The target is an ATP-cone domain-containing protein from Lactobacillaceae, possibly just one domain of it.

Target sequence: MDLAKSITDAKLRVIKNDGTLIEFHPDQLRAALSEFTNNPDVIKRSEVLILTQLLSYSEIKQFDLKCIVYRTLRQLRYSKVANQYYRKKLAHEL

Starting minibinder: DEEFTEEEREADRRFGRAFEIAYELSQRDPRSFYLRLQRAFRRFEASGYSEEGFRAFVRWARRQ

Predicted starting complex, target first:
Amino acid sequence: MDLAKSITDAKLRVIKNDGTLIEFHPDQLRAALSEFTNNPDVIKRSEVLILTQLLSYSEIKQFDLKCIVYRTLRQLRYSKVANQYYRKKLAHEL
Amino acid sequence: DEEFTEEEREADRRFGRAFEIAYELSQRDPRSFYLRLQRAFRRFEASGYSEEGFRAFVRWARRQ
Repeated sequence: MDLAKSITDAKLRVIKNDGTLIEFHPDQLRAALSEFTNNPDVIKRSEVLILTQLLSYSEIKQFDLKCIVYRTLRQLRYSKVANQYYRKKLAHEL
Repeated sequence: DEEFTEEEREADRRFGRAFEIAYELSQRDPRSFYLRLQRAFRRFEASGYSEEGFRAFVRWARRQ
């Protein structure tokens, strides 16, 4: 199954804090993960689980999307990557 | 293959568990609740993710 294609075809929307809706693109997720790790296995495993969870949404709040990313990294035991992600992307929102 | 001390590993586990609790609470009433949740979670962080700080955070969370 090509999860990136499935997500793109579903036209998932992200709801920003100001209420603005933007389209989710799977390349944005890869870029975000690449900020915190160069390991292709970490990126790929994380993408698979994150995108699978996103199949359940037609819209998702940006905060909830970030929490899915963080929680997935923790579930996979990528704790250092997850904690760096938290500090840069989530700490000011929680 | 990461080389955490046992204390660092335990603190990391407490952080992860506290985050899950904080996330679930944030889904209930994020506007009026947010500042209280943030303050409670910051107290836990200030404790160095200690066991005592975690227990205090859980106790606070149960009252919510």

All structures and binding outcomes here were computed, and none was checked by experiment.

## Candidate 1: S26→R

Here's my read on S26→R: probably a gain in predicted affinity. S26, on the binder's first helix, had only grazed the target's F63, whereas the arginine packed against it. Arginine's long side chain can lie along an aromatic ring, so the extra reach likely helped, even though the binder's neighboring Q27 lost its hydrogen bond to the target's D64. This became the working design.

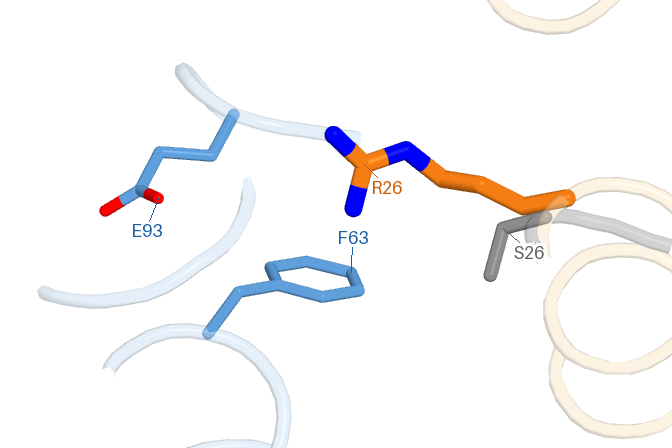
S26→R with the target's F63 and E93, showing the old side chain in gray, the new one in orange and target residues in blue. The close-ups each come from a single predicted structure, whose polar contacts are dashed; the text follows the consensus of the predictions, so the two can differ.

## Candidate 2: F19→L and R26→Q

The computed verdict on F19→L with R26→Q was strongly destabilizing for binding. F19 had sat in the middle of the first helix, packed against the target's Y70, Y86, L90 and L94, while R26 had covered the target's F63. The candidate had no reliable docked arrangement, so its contacts couldn't be read. Both replacements were smaller and might have cost packing, but this pair couldn't tell me which mattered.

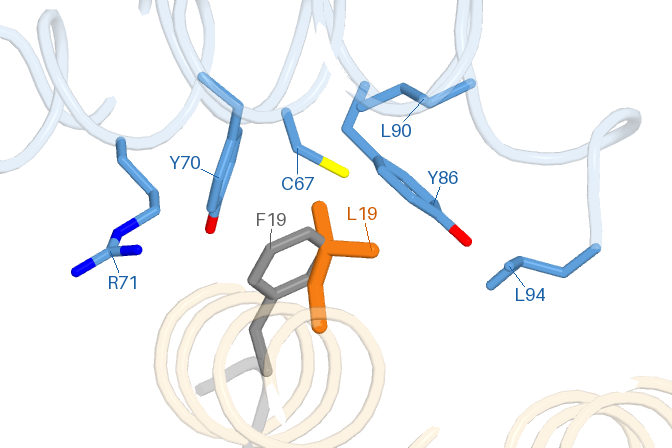
F19→L with the target's C67, Y70, R71, Y86, L90 and L94.

## Candidate 3: D12→S and E45→Q

My guess from the prediction is that D12→S with E45→Q weakened binding. D12, on the first helix, had made a salt bridge and a backbone hydrogen bond with the target's R74, plus hydrogen bonds to its S79 and N83. E45, on the second helix, had hydrogen-bonded to the target's Y86. No trustworthy pose emerged. Each edit removed a negative charge from a polar contact, and either could have been responsible.

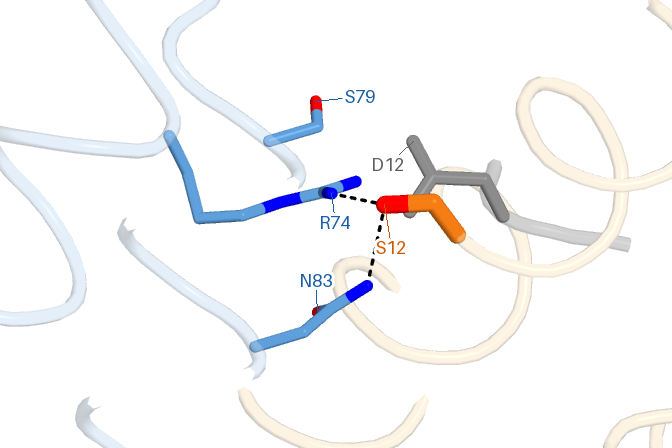
D12→S with the target's R74, S79 and N83.

## Candidate 4: E2→Q

I read E2→Q as making no real difference to predicted affinity. E2, in the binder's N-terminal loop, had packed against the target's K80, and the glutamine made no persistent contact. That interaction apparently counted for little at this stage, as might be expected at a flexible, exposed chain end. The working design kept E2.

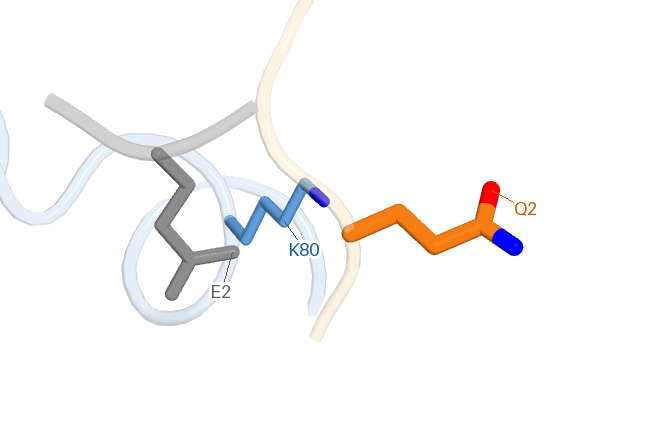
E2→Q with the target's K80, the old binder laid onto the new pose.

## Candidate 5: F19→L

For F19→L alone, the modelled verdict was severely destabilizing for binding. The phenylalanine had rested against the target's Y70, Y86, L90 and L94, and with leucine the binder found no dependable pose. This edit was therefore enough to account for candidate 2, leaving the effect of R26→Q unknown. Leucine is hydrophobic too, so I infer that this patch needed the size and flat face of the ring as well.

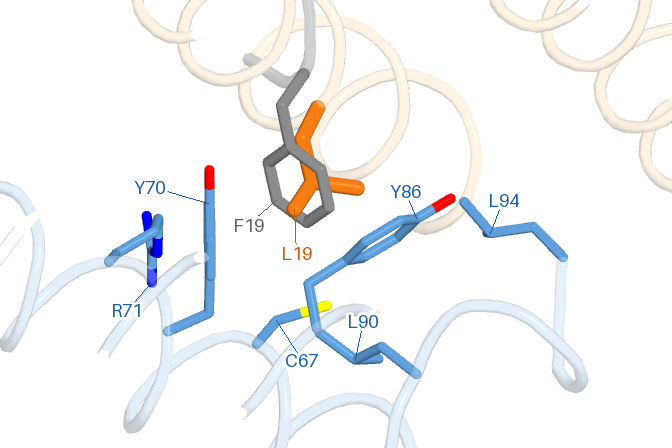
F19→L with the target's Y70, Y86, L90, L94 and nearby residues.

## Candidate 6: D1→P, F19→M and Y23→A

My guess is that D1→P, F19→M and Y23→A together greatly weakened binding, as modelled. The binder's D1 had only brushed the target's R77, but F19 had occupied the hydrophobic patch. Y23, one helical turn along, had packed on the target's F63, C67 and R71 and hydrogen-bonded to its D64.

The complex could not be placed with confidence. I suspect the loss of both rings, since methionine is flexible and alanine tiny, though the individual effects weren't separable.

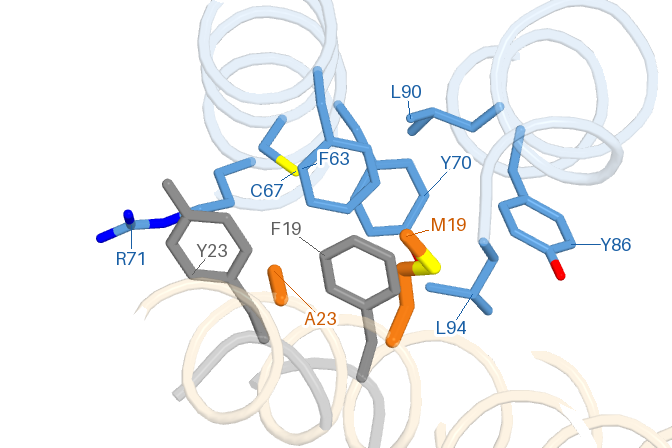
F19→M and Y23→A with the target's F63, C67, Y70, R71, Y86, L90 and L94.

## Candidate 7: E6→P

My read on E6→P was a probable gain in computed affinity. Neither residue made a lasting contact with the target, so the contacts didn't explain it. Position 6 lay at the start of the binder's first helix, where proline often fits well and restricts the backbone, so it may have steadied that end. P6 joined R26 in the working design.

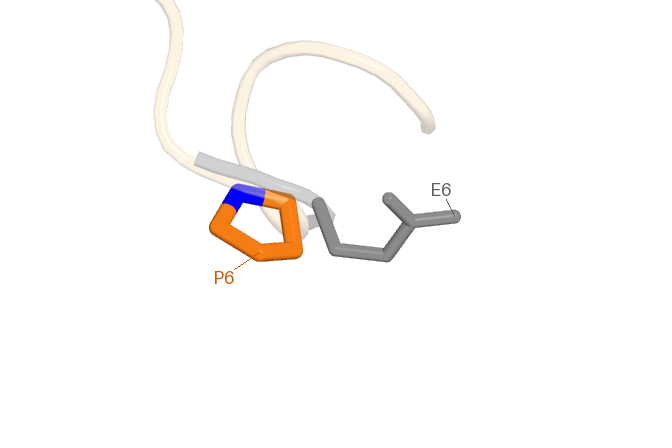
E6→P, with no target residue close enough to be drawn.

## Candidate 8: R13→E and Y34→F

The predicted verdict on R13→E with Y34→F was destabilizing for binding. On the first helix, R13 had made no regular contact, and the glutamate only skimmed the target's R74. On the second, Y34 had lightly touched the target's H92 and E93, while the phenylalanine packed on its E93 and L94.

Elsewhere, the binder's Q38 and R42 lost hydrogen bonds to the backbone of the target's H92 and A91, respectively, and the binder's E45 stopped packing on the target's Y86. The new packing may have come at the expense of the second helix's overall fit, though neither edit was tested alone.

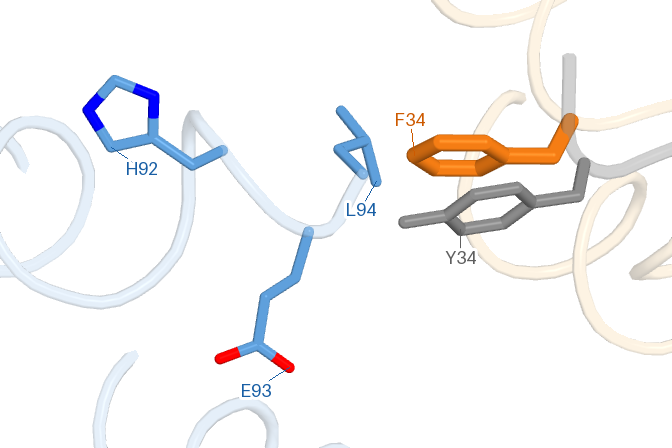
Y34→F with the target's H92, E93 and L94.

## Candidate 9: F15→L and R42→W

Going by the model, my guess is that F15→L with R42→W weakened binding. F15, on the first helix, had packed on the target's Y70, N83 and Y86, but leucine kept only Y86. R42, on the second helix, had hydrogen-bonded to the backbone of the target's A91, which tryptophan hardly reached. The binder's F19 picked up packing on the target's C67 and R71, apparently too little to compensate. Both edited sites lost something, so I couldn't single one out.

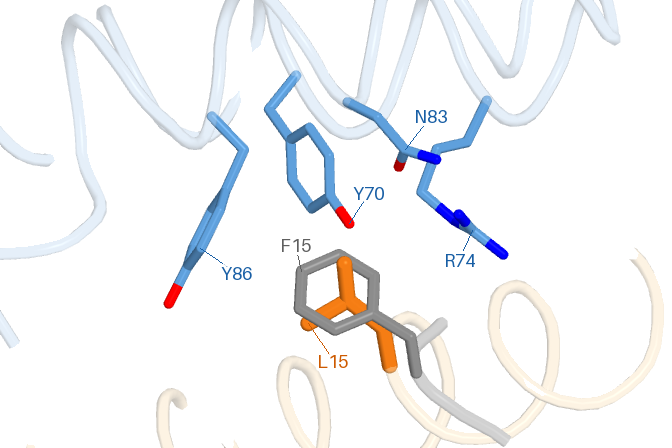
F15→L with the target's Y70, R74, N83 and Y86.

## Candidate 10: D12→N and F15→Y

Here's my read on D12→N with F15→Y: probably a large loss in predicted affinity. D12 had linked the target's R74, S79 and N83, with F15 packed alongside on its Y70, N83 and Y86. The candidate gave no credible pose. Asparagine keeps aspartate's size but cannot form a salt bridge, and tyrosine adds a hydroxyl that needs room and a partner. Either seemingly conservative edit could have spoiled the fit.

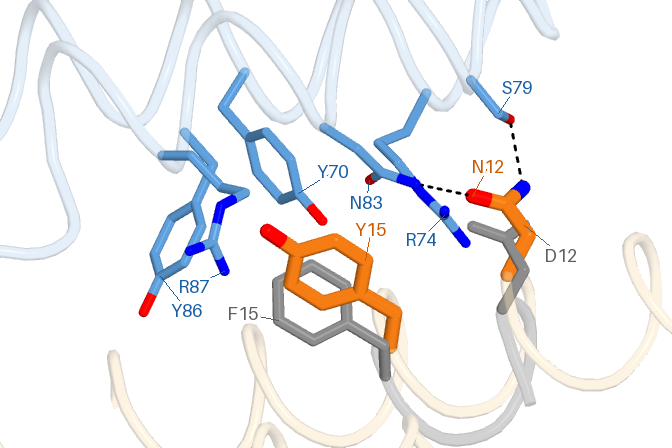
D12→N and F15→Y with the target's Y70, R74, S79, N83, Y86 and R87.

## Candidate 11: Y23→R

Y23→R drew a computed verdict of strongly destabilizing for binding. The tyrosine had combined packing on the target's F63, C67 and R71 with a hydrogen bond to its D64. With arginine, the docking became uncertain. Arginine could in principle pair with D64, but it lacks the aromatic ring and would bring a positive charge near R71. The missing ring is my preferred explanation, since it would also fit the alanine in candidate 6.

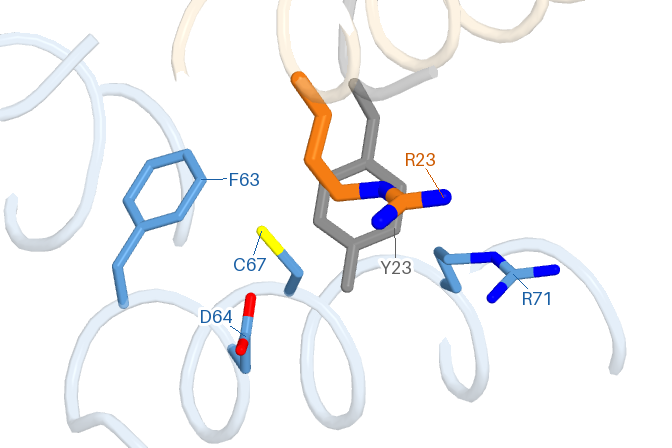
Y23→R with the target's F63, D64, C67 and R71.

## Candidate 12: F19→H

My guess is that F19→H sharply weakened binding in the prediction. The phenylalanine's packing on the target's Y70, Y86, L90 and L94 gave way to a complex with no well-defined pose. Histidine is aromatic, but smaller and much more polar. Taken with the leucine and methionine candidates, this suggested that the site needed a side chain that was large, flat and nonpolar all at once.

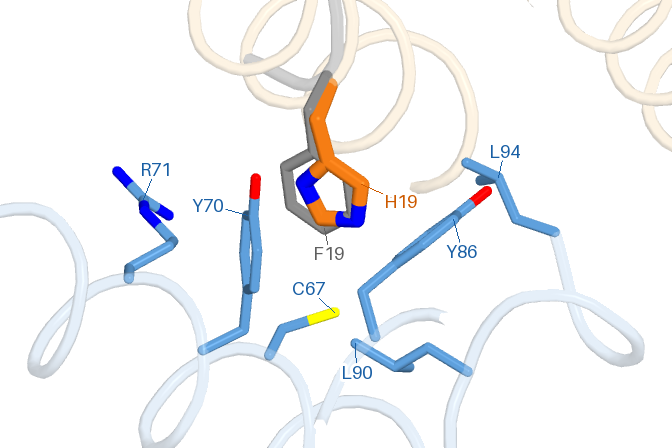
F19→H with the target's C67, Y70, R71, Y86, L90 and L94.

## Candidate 13: D1→G and D29→K

I read D1→G with D29→K as a probable large gain in modelled affinity. The binder's D1 had grazed the target's Y78, and the glycine grazed its K80 instead. Position 29, in the loop between the binder's helices, made no sustained contact as either residue.

The contacts didn't account for a gain this size. Both edits made the binder less negative, and a charge or loop effect was possible, but that is speculation. Both went into the working design.

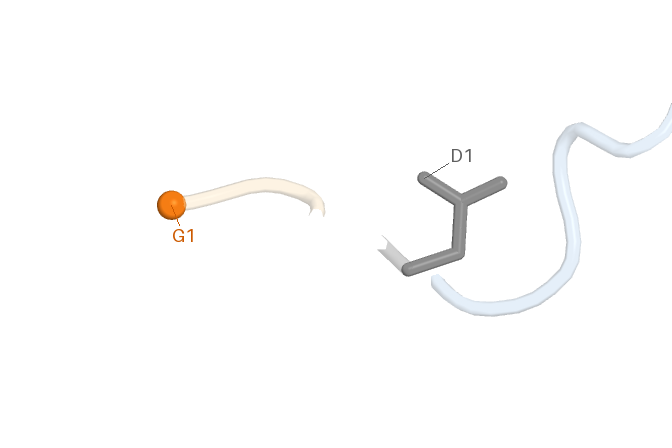
D1→G, with the old binder laid onto the new pose and no target residue close enough to be drawn.

## Candidate 14: E3→N, Q38→K and Y49→L

The predicted verdict on E3→N, Q38→K and Y49→L was stabilizing for binding. On the second helix, Q38 had hydrogen-bonded to the backbone of the target's H92 and L94 and packed on L94. Lysine gave up the L94 hydrogen bond, kept the rest and added packing on H92. Loop position 49 had no stable target contact before or after.

E3 had made a backbone hydrogen bond to the target's K80, which asparagine only brushed. However, the binder's E2 gained packing on the target's Y78 and S79 and a hydrogen bond to the S79 backbone, while the binder's A22 lost its packing on the target's L94. The reseated N-terminal loop or the lysine may have helped, but no edit was isolated. The working design took all three.

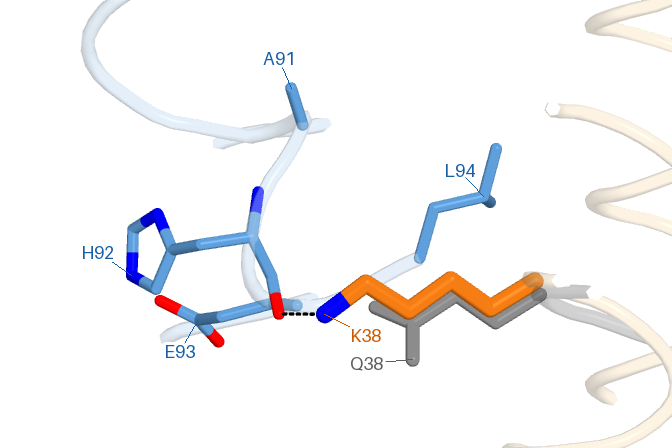
Q38→K with the target's A91, H92, E93 and L94.

## Candidate 15: E2→Y, D12→P and E20→K

My guess is that E2→Y, D12→P and E20→K greatly weakened predicted binding. E2 had by now been lying along the target's Y78, S79 and K80, hydrogen-bonding to the backbone of the latter two. D12 and E20 had formed salt bridges with the target's R74 and R71, respectively.

No convincing pose remained. Proline could have disrupted the first helix as well as removing a charge, and lysine would have faced a like-charged arginine, but the blame couldn't be divided among the edits.

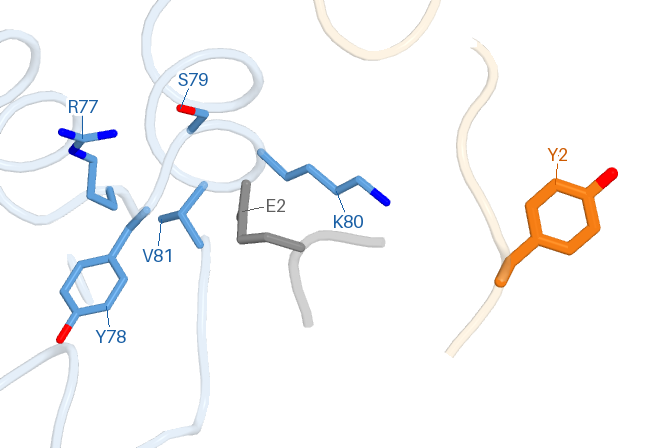
E2→Y with the target's R77, Y78, S79, K80 and V81, the variant laid onto the earlier design's pose.

## Candidate 16: D12→Q

My read on D12→Q was a probable large loss in computed affinity. Glutamine kept the backbone hydrogen bond to the target's R74 and still hydrogen-bonded to R74 and N83, but the salt bridge and the bond to the target's S79 were gone. The binder's R42 also lost its hydrogen bond to the target's Y86, while the binder's Q27 regained one to the target's D64.

As the only edit tested alone at position 12, this suggested that neutral hydrogen bonds couldn't replace a short, charged carboxylate. That also fit the serine, asparagine and proline candidates.

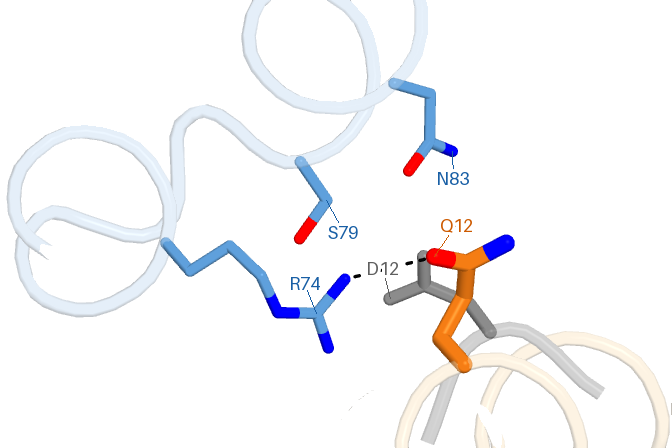
D12→Q with the target's R74, S79 and N83.

## The final design and what the predictions favor

Candidate 14 was the best overall, carrying D1→G, E3→N, E6→P, S26→R, D29→K, Q38→K and Y49→L. It had a confidently modelled interface and was predicted to bind far better than the starting design.

Final sequence: GENFTPEEREADRRFGRAFEIAYELRQRKPRSFYLRLKRAFRRFEASGLSEEGFRAFVRWARRQ

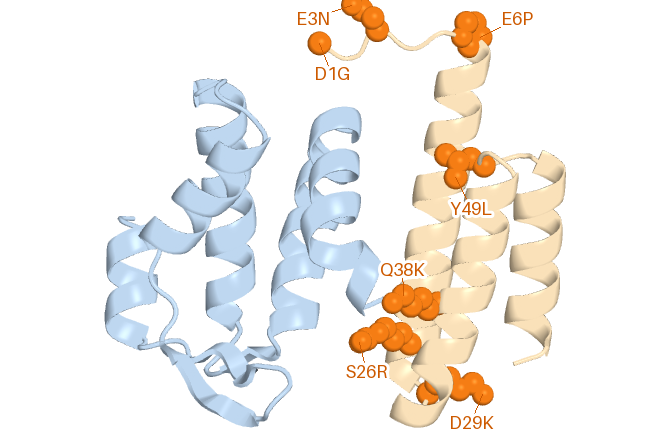
The final complex, with the target in pale blue, the binder in pale orange and side chains that differ from the start as orange spheres.

The predictions favor an aromatic face on the binder's first helix, with F19 against the target's C67, Y70, Y86 and L90, and Y23 against its F63, C67 and R71, the hydroxyl reaching D64. F15 extends that face, though its replacements were never tested alone. Around the rings, the predictions favor aspartate at 12 for the target's R74, S79 and N83, and a long side chain such as arginine at 26 for its F63. On weaker evidence, they also favor keeping E20 opposite the target's R71.

The second helix supplies support, with the binder's F41 packing on the target's Y86 and L94, and K38, R42 and E45 hydrogen-bonding to the target's H92 backbone, A91 backbone and Y86, respectively. The binder's E2 and F4 cover the target's S79 and K80.

The edits to avoid, by these predictions, are smaller or more polar residues at 19, loss of the ring at 23 and loss of the charge at 12. The modelled gains came from leaving those anchors intact and editing the interface rim, the loops and the start of the first helix.